# Substitutions in an antibody Fv directed at a HicB family antitoxin

Target sequence: MLEYKGYVGEVVYDDEAEVFHARVINSGPYPIANAEATDVEGIKREFRISIDVYLEGCAELGIAPIAPSAIPRETEVS

Starting Fv: VH: QITLKESGPTLVKPTQTLTLTCTVSGFSHNSADDHWIRQPPGKALEWLGVIYYLRGTTYNAAFMSRLTITKDNSKNQVVLTMNNMDPVDTATYYCARTLQGHLMIFYWGQGTLVTVSS VL: DIQMTQSPSSLSASVGDRVTITCKASQDISIFLAWYQQKPGKAPKLLIYDATSRATGVPDRFSGSGYGTDFTFTISSLQPEDIATYFCQQILSTPVTFGQGTKLEIK

Predicted complex (target, then binder):
């Protein structure tokens, strides 16, 4: 699990594509960010970048970002 | 100033492969999810799929066997490839852009009509 | 998959009329619904997101309401430039699904 600015990322390895994939799991019904990288350092970096880009995009459009929640595994829809 | 423009052939023959390119301009960076959506004449919109900022994809199950979406960030292009075209695939094809993780579509391309006929 | 059922399929009204369109989701989508306007020969334009929030630059006569499975889109006073097809989209999850549309005409 990765964490950045309250968002929690679930990391999985796609063996066929040979990449790590991270997605935010505590932002309501769907992830606000995804990241891919070929190594552990890369996935940590790309996870943080993906979240920062999401927050910047929200600011540009004048919309409130979806806030991180505490326990995503038991609730998949808000 | 922000624009999405679809380009490619407007007429294809049955069984041929359709390739459409969406060129995106006016954005400060490519940190967004890009979608392809089509609309048969006089009918409802059909979502084809999304390519995420980092080139992961999700496709509509009805099309996934013949559908590929790719992205070239250096050219600001999103490419749709659809194999084995049939006359029922005649539609206006749109590219669209959302913020990462969002499905509300703020940006639509102008659309391009693709006719599939002999 | 979440099916969106929209009614009516077509509607004819006079300038100044109040127009109401409904959209029903096959399962609870909370507030995660958008409304689009599509003028003839044009790409769709986002009007309402998160059931009730107007997109930037959208006139006050356009509004949305609802929660869960039942949603309503309203034009408070129809204008001549509002001739279009209107449709909903659930914005909760993939696959993205749309209502079949409501064709709005002026009498």
């Amino acid at each position: 699990m990765l964490e950045y600015k309250g968002y929690v990322g679930e990391v999985v390895y796609d063996d066929e594509a040979e990449v790590f994939h991270a997605r935010v799991i505590n932002s309501g019904p769907y992830p606000i960010a995804n990241a891919e990288a070929t190594d552990v350092e890369g996935i940590k970096r790309e996870f943080r970048i993906s979240i920062d880009v999401y927050l910047e995009g929200c600011a540009e459009l004048g919309i409130a970002p979806i806030a991180p929640s505490a326990i995503p595994r038991e609730t998949e829809v808000s | 100033q922000i624009t999405l423009k679809e380009s490619g052939p407007t007429l294809v023959k049955p069984t041929q492969t359709l390739t459409l390119t969406c060129t995106v301009s006016g954005f400060s960076h490519n940190s967004a999810d890009d979608h392809w959506i089509r609309q048969p004449p006089g009918k409802a919109l059909e979502w084809l799929g999304v390519i995420y900022y980092l080139r992961g994809t999700t496709y509509n199950a009805a099309f996934m066997s013949r559908l590929t979406i790719t992205k070239d960030n250096s050219k600001n292009q999103v490419v749709l490839t659809m194999n084995n075209m049939d006359p029922v695939d005649t539609a206006t094809y749109y590219c669209a852009r959302t913020l990462q993780g969002h499905l509300m579509i703020f940006y639509w391309g102008q659309g391009t009509l693709v006719t599939v006929s002999s | 998959d979440i099916q969106m059922t929209q009614s009516p399929s077509s509607l004819s009204a006079s300038v100044g009329d109040r127009v109401t369109i409904t959209c029903k989701a096959s399962q609870d989508i909370s507030i995660f619904l958008a409304w689009y306007q599509q003028k003839p020969g044009k790409a769709p334009k986002l009007l309402i997101y998160d059931a009730t929030s107007r997109a930037t630059g959208v006139p006050d006569r356009f509004s949305g309401s609802g929660y869960g499975t039942d949603f309503t889109f309203t034009i408070s006073s129809l204008q001549p430039e509002d001739i279009a097809t209107y449709f909903c989209q659930q914005i909760l999850s993939t696959p993205v699904t749309f209502g079949q549309g409501t064709k709005l005409e002026i009498k």

The target is a bacterial HicB family antitoxin from a type II toxin-antitoxin system. The site comprises a helical face from E46 to L61, the following loop from G62 to I66, and a loop and strand spanning Y30 to E36.

Binder residues carry HC (heavy chain) or LC (light chain) and are numbered sequentially along each chain; unprefixed residues belong to the target. Each design is compared with the parent sequence, the best one up to that point. All structures and outcomes are computed rather than measured, and real binding may differ.

## HC L54R + HC G101M

HC L54R + HC G101M leaves the ranking about level. These substitutions add charge to CDR-H2 and bulk to CDR-H3, but neither sequence can be placed reliably on the target, so the start remains the parent sequence.

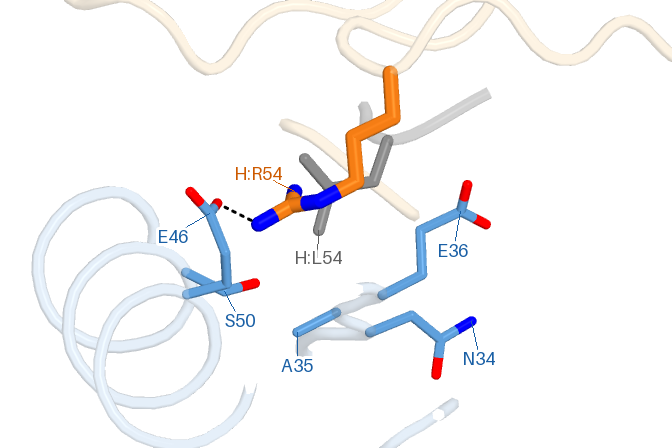
HC L54R near target N34, E36 and E46, with the old side chain gray, the new one orange and target residues blue. The close-ups each come from a single predicted structure, whose polar contacts are dashed; the description keeps to bonds found in a majority of the models.

## HC S31H + HC A32Y + LC A55V

HC S31H + HC A32Y + LC A55V is predicted to boost binding greatly and becomes the parent sequence. A defined pose emerges, with CDR-H1 against the helix. HC H31 hydrogen bonds to E46 and S50 while packing against I49, S50 and V53, and HC Y32 also meets V53. In CDR-L2, LC V55 rests on G62. Histidine's polar ring plausibly suits this partly polar, partly hydrophobic patch, although the three contributions cannot be separated.

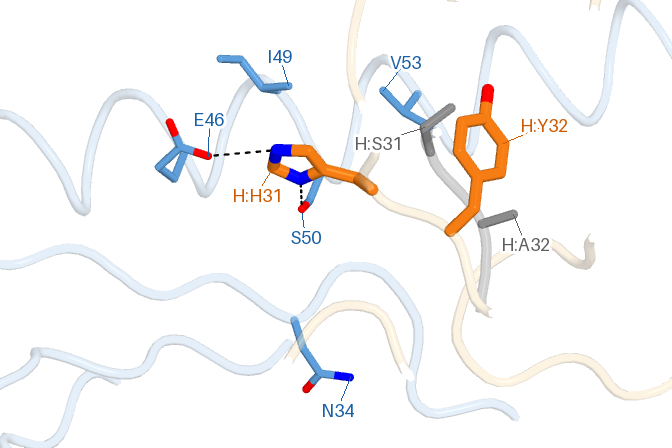
HC S31H + HC A32Y beside target E46, I49, S50 and V53.

## HC H31Y + HC Q100N

With HC H31Y + HC Q100N, computed binding goes down sharply. HC Y31 still bonds to E46 but loses S50. In CDR-H3, the shorter HC N100 keeps glutamine's bond to the N34 backbone, yet gives up its S50 bond and its packing against A33 and N34. Losing S50 from both sides may explain the drop.

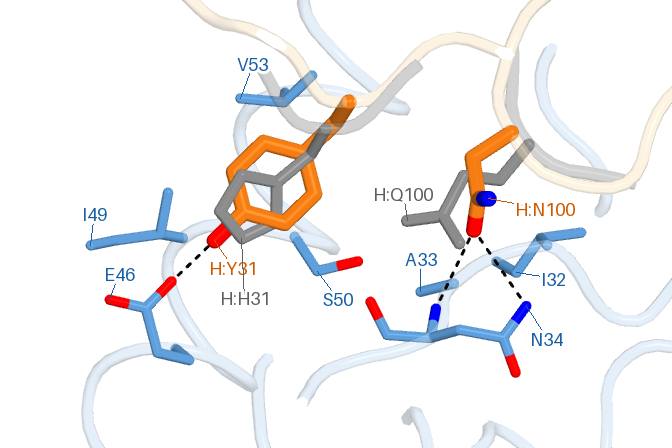
HC H31Y + HC Q100N with target N34, E46 and S50.

## HC Q100I + HC F106Y

HC Q100I + HC F106Y ranks far lower. Isoleucine cannot form glutamine's side-chain hydrogen bonds and only grazes N34 and S50. Further along CDR-H3, HC Y106 retains L61 but loses I63. HC H31 also loses its bonds to E46 and S50, suggesting that these polar contacts are interdependent.

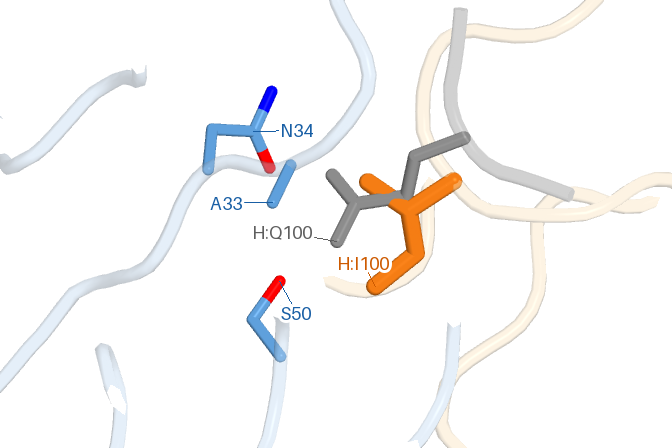
HC Q100I near target A33, N34 and S50.

## HC H29V + HC G101A + LC R54S

HC H29V + HC G101A + LC R54S is inferior by the score. In CDR-H1, HC H29 spans I49 and V53, whereas the smaller valine reaches only V53. HC A101 turns a glancing contact with P31 into packing, and LC S54, like the arginine, merely brushes G62. Reduced helix coverage, including a lost bond from HC H31 to S50, probably outweighs the added packing.

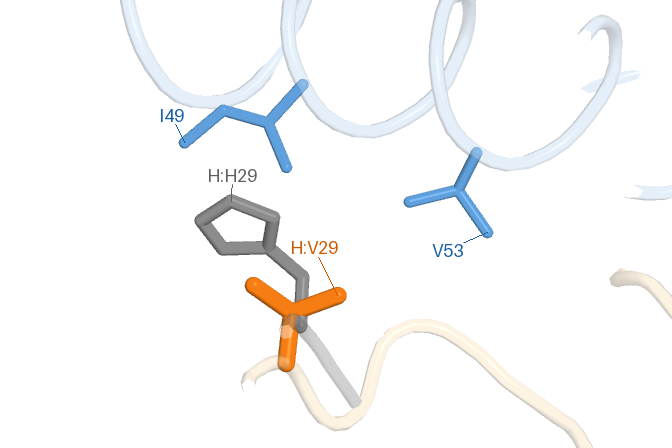
HC H29V beside target I49 and V53.

## HC H31S + HC F106W

HC H31S + HC F106W gives a predicted loss. Of histidine's contacts, serine preserves only the E46 bond. Tryptophan adds Y54, G57 and C58 to phenylalanine's L61 and I63, but the pose shifts and HC Q100 no longer bonds to S50. Broader hydrophobic contact apparently fails to compensate.

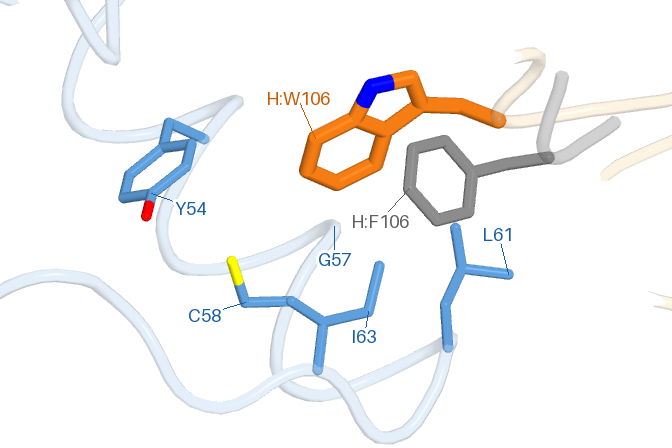
HC F106W against target Y54, C58, L61 and I63, with the old binder overlaid on the new pose.

## HC Q100Y + LC I91F

HC Q100Y + LC I91F is predicted to diminish binding. Tyrosine lies against N34 without either of glutamine's hydrogen bonds, perhaps because its rigid ring misplaces the hydroxyl. In CDR-L3, LC F91 loses isoleucine's faint contact with Y30.

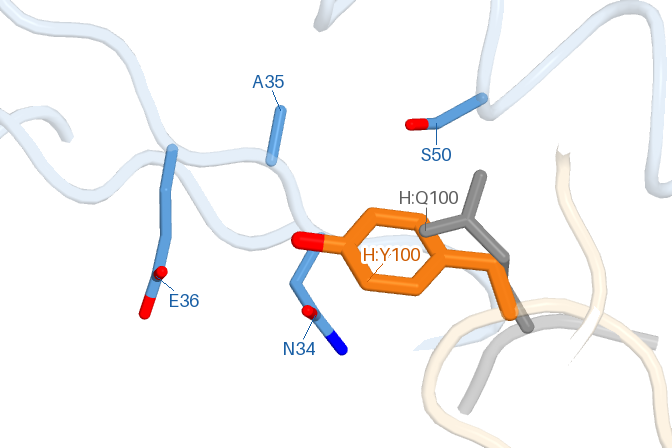
HC Q100Y near target N34, A35, E36 and S50, with the old binder overlaid on the new pose.

## HC F106W + LC D50A

Computed binding goes down steeply with HC F106W + LC D50A. Tryptophan again covers more of the helix, while HC H31 withdraws from S50 and V53. Alanine in CDR-L2 removes aspartate's hydrogen bond to Y30. Both tryptophan designs lose S50 contacts, so bulk here may unseat the binder, though neither tests it alone.

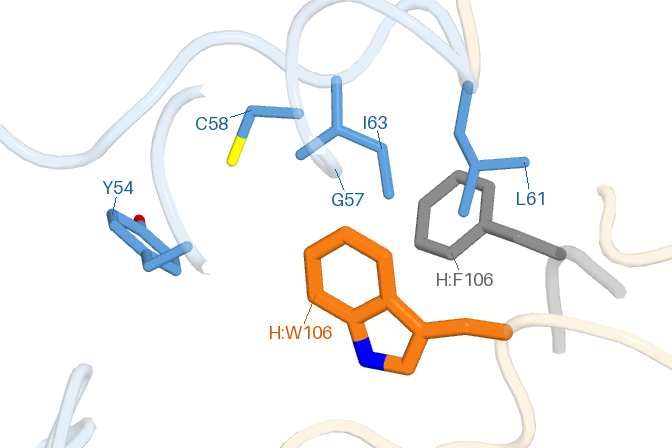
HC F106W with target Y54, G57, C58, L61 and I63.

## HC M104F + LC Y49L

HC M104F + LC Y49L ranks higher and is carried forward. In CDR-H3, methionine only skims Y30, whereas phenylalanine settles against hydrophobic L61. The framework residue LC L49 keeps tyrosine's contact with I63 but cannot bond to the A64 backbone. Meanwhile, LC T56 gains hydrogen bonding to the L61 backbone. The new contacts around L61 may outweigh those lost.

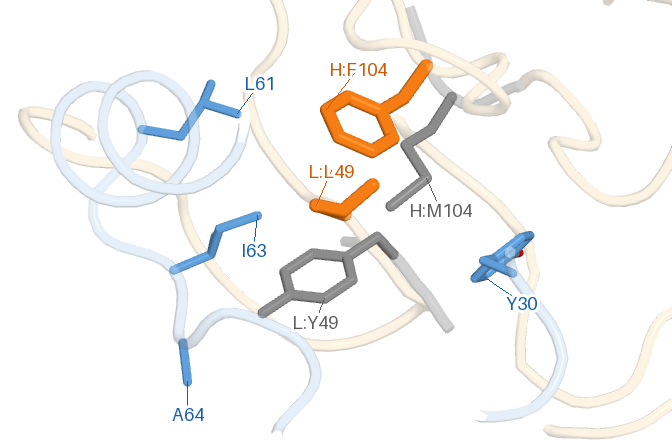
HC M104F + LC Y49L near target Y30, L61, I63 and A64.

## HC L99H + HC Y107R + LC L49F

HC L99H + HC Y107R + LC L49F produces a large predicted loss. In the parent sequence, CDR-H3 sets HC L99 against Y54 and G57 and bonds HC Y107 to E60, while LC L49 touches I63. The new design has no reliable pose, so contacts cannot show which substitution is responsible.

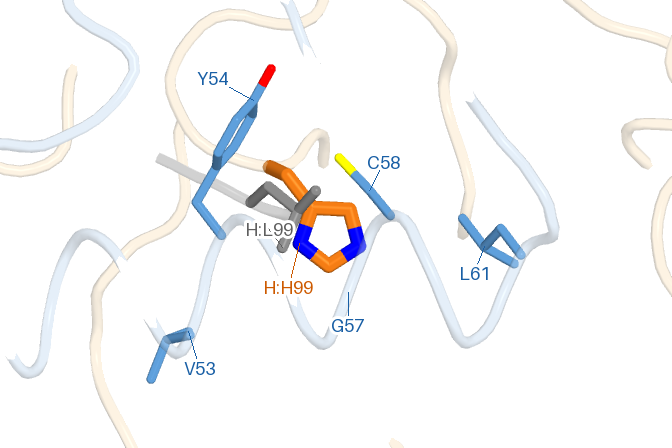
HC L99H beside target Y54, G57, C58 and L61.

## HC H31G + HC L99F + HC H102P

HC H31G + HC L99F + HC H102P is far inferior by the score. Glycine removes the side chain that bonds to E46 and S50, and HC Y53 also releases E46. In CDR-H3, HC F99 adds V53 and L61 to leucine's contacts, while HC P102 keeps I32 but exchanges Y54 for Y30. Loss of the polar anchoring is a likely contributor.

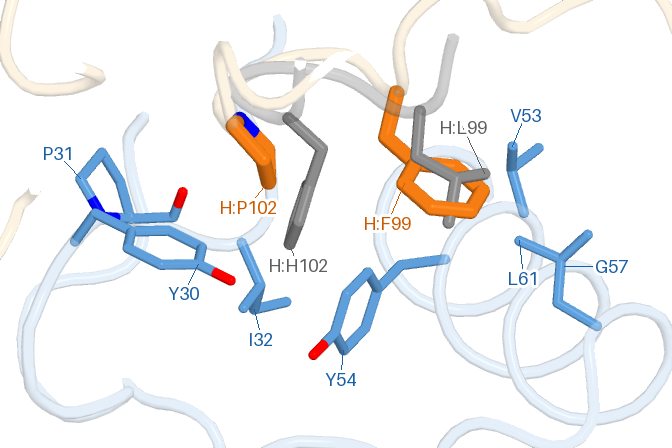
HC L99F + HC H102P with target Y30, I32, V53, Y54 and L61.

## HC F106G + LC L49Y

With HC F106G + LC L49Y, computed binding goes up markedly, and this design becomes the parent sequence. Glycine largely gives up phenylalanine's packing against E60 and L61, while the restored LC Y49 keeps I63 and bonds again to the A64 backbone. The backbones of HC Q1 and HC I2 now bond to E60, and HC L99 reaches C58, although HC Q100 loses its S50 bond and HC F104 leaves L61. Removing the ring may let neighbouring residues approach the helix, but its effect is not separated from tyrosine's return.

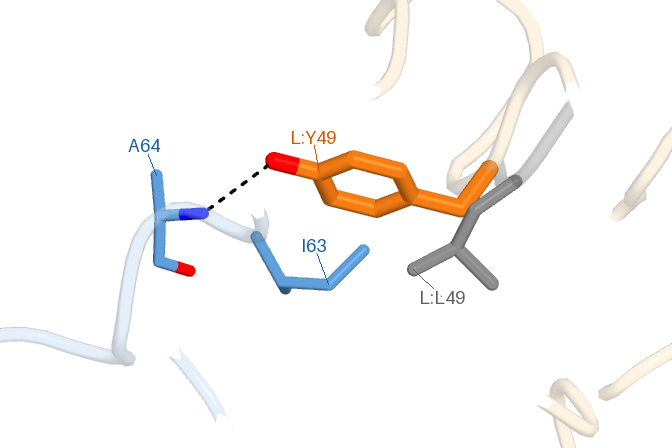
LC L49Y beside target I63 and A64.

## HC Y53H + HC Y107H

HC Y53H + HC Y107H ranks lower. HC Y53 in CDR-H2 bonds to E46, and HC Y107 to E60. Neither histidine preserves its bond, though HC H107 still lies against E60 and L61. Tyrosine's longer reach seems to suit both glutamates.

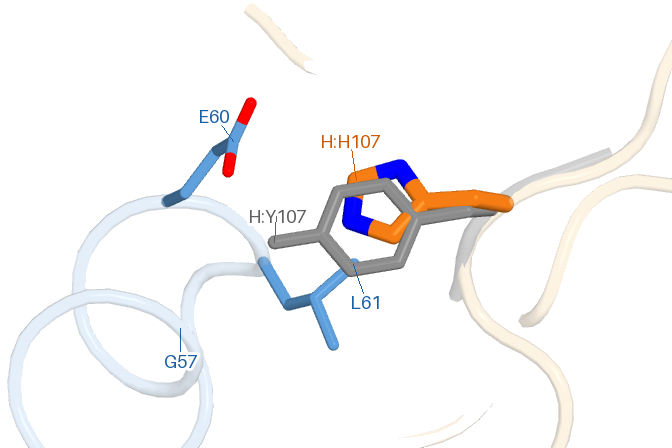
HC Y107H near target G57, E60 and L61.

## HC H29M + LC Y49I

HC H29M + LC Y49I is predicted to diminish binding severely. Methionine, like valine earlier, holds V53 but loses I49. Isoleucine retains I63 but lacks the hydroxyl for the A64 bond. Since the design introducing LC L49 ranks higher despite losing that bond, it is probably only part of the explanation.

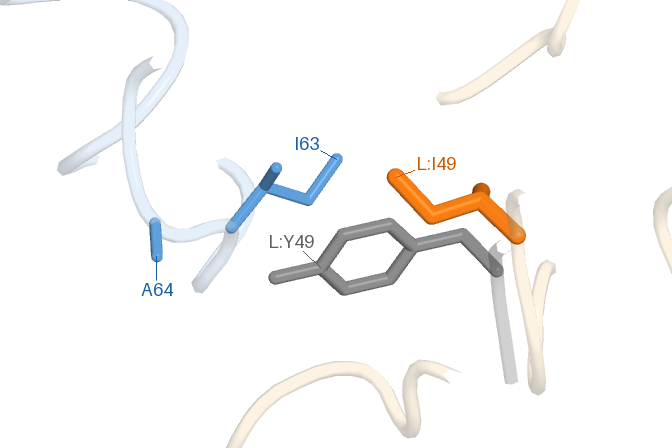
LC Y49I with target I63 and A64.

## HC H31W + LC T56Y

HC H31W + LC T56Y ranks much lower. Tryptophan preserves histidine's packing against I49, S50 and V53, but neither hydrogen bond. In CDR-L2, LC Y56 keeps the backbone pairing with G62 while losing threonine's side-chain bond to it. Packing alone appears insufficient.

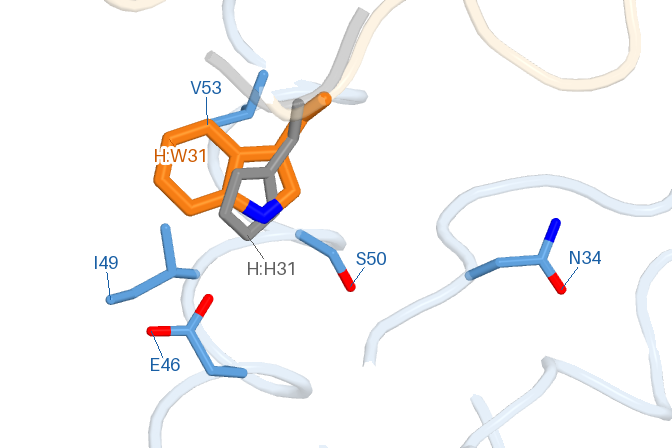
HC H31W against target E46, I49, S50 and V53.

## HC L99F + HC Q100V + LC F32Y

HC L99F + HC Q100V + LC F32Y brings a large predicted loss. HC F99 touches the same residues as leucine, and LC Y32 in CDR-L1 adds P29 to the existing Y30 contact. Valine, however, forfeits glutamine's bonds to N34 and its packing against I32 and A33, while HC H102 loses Y54. These losses probably outweigh a new salt bridge between HC R55 and E36.

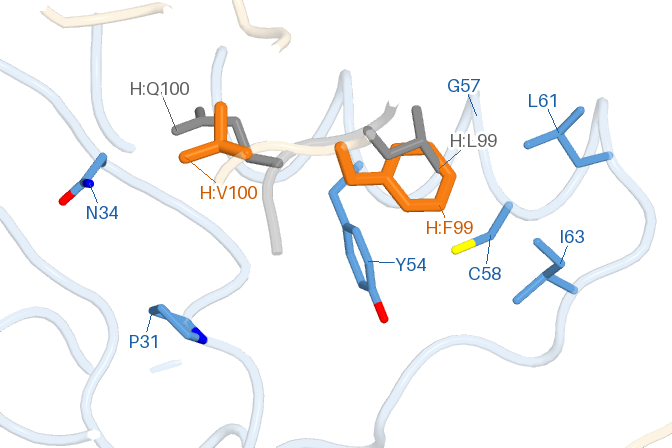
HC L99F + HC Q100V near target N34, Y54, C58 and L61.

## The resulting Fv and the target's preferences

The best design comes from the HC F106G + LC L49Y step. It differs from the start by HC S31H + HC A32Y + HC M104F + HC F106G + LC A55V, ranks far higher, and has a confidently predicted interface.

Final Fv: VH: QITLKESGPTLVKPTQTLTLTCTVSGFSHNHYDDHWIRQPPGKALEWLGVIYYLRGTTYNAAFMSRLTITKDNSKNQVVLTMNNMDPVDTATYYCARTLQGHLFIGYWGQGTLVTVSS VL: DIQMTQSPSSLSASVGDRVTITCKASQDISIFLAWYQQKPGKAPKLLIYDATSRVTGVPDRFSGSGYGTDFTFTISSLQPEDIATYFCQQILSTPVTFGQGTKLEIK

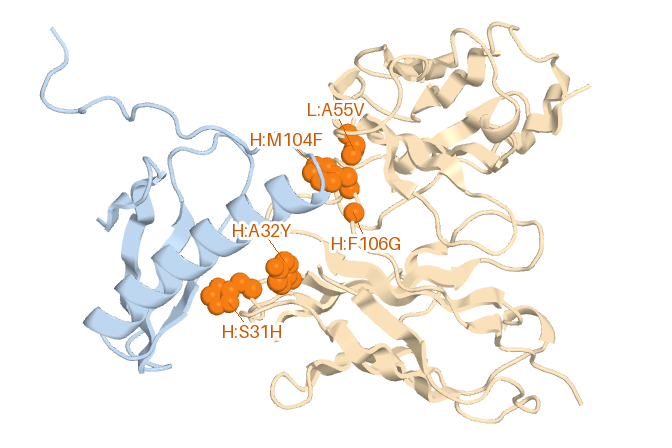
The final complex, with the target pale blue, the binder pale orange and side chains that differ from the start as orange spheres.

Because substitutions come in groups, preferences at single positions remain inferences. Around N34, E46 and S50, the predictions favor side chains that hydrogen bond with the appropriate reach: HC H31, HC Y53 and HC Q100. Along the hydrophobic face of the helix, they favor the rings of HC H29 and HC Y32 near V53, and aliphatic HC L99 between Y54 and L61. HC H102 bonds to Y54 and joins LC F32 against Y30.

At the end of the helix and beyond, the favored arrangement combines a minimal HC G106 with hydrophobic HC F104 on I63 and LC V55 on G62. Hydroxyl groups complete it: HC Y107 for E60, LC Y49 for the A64 backbone and LC T56 for the G62 backbone. The predictions argue against replacing HC H31 or HC Q100, adding bulk at HC position 106, and trading the hydrogen bonds around N34, E46 and S50 for extra packing.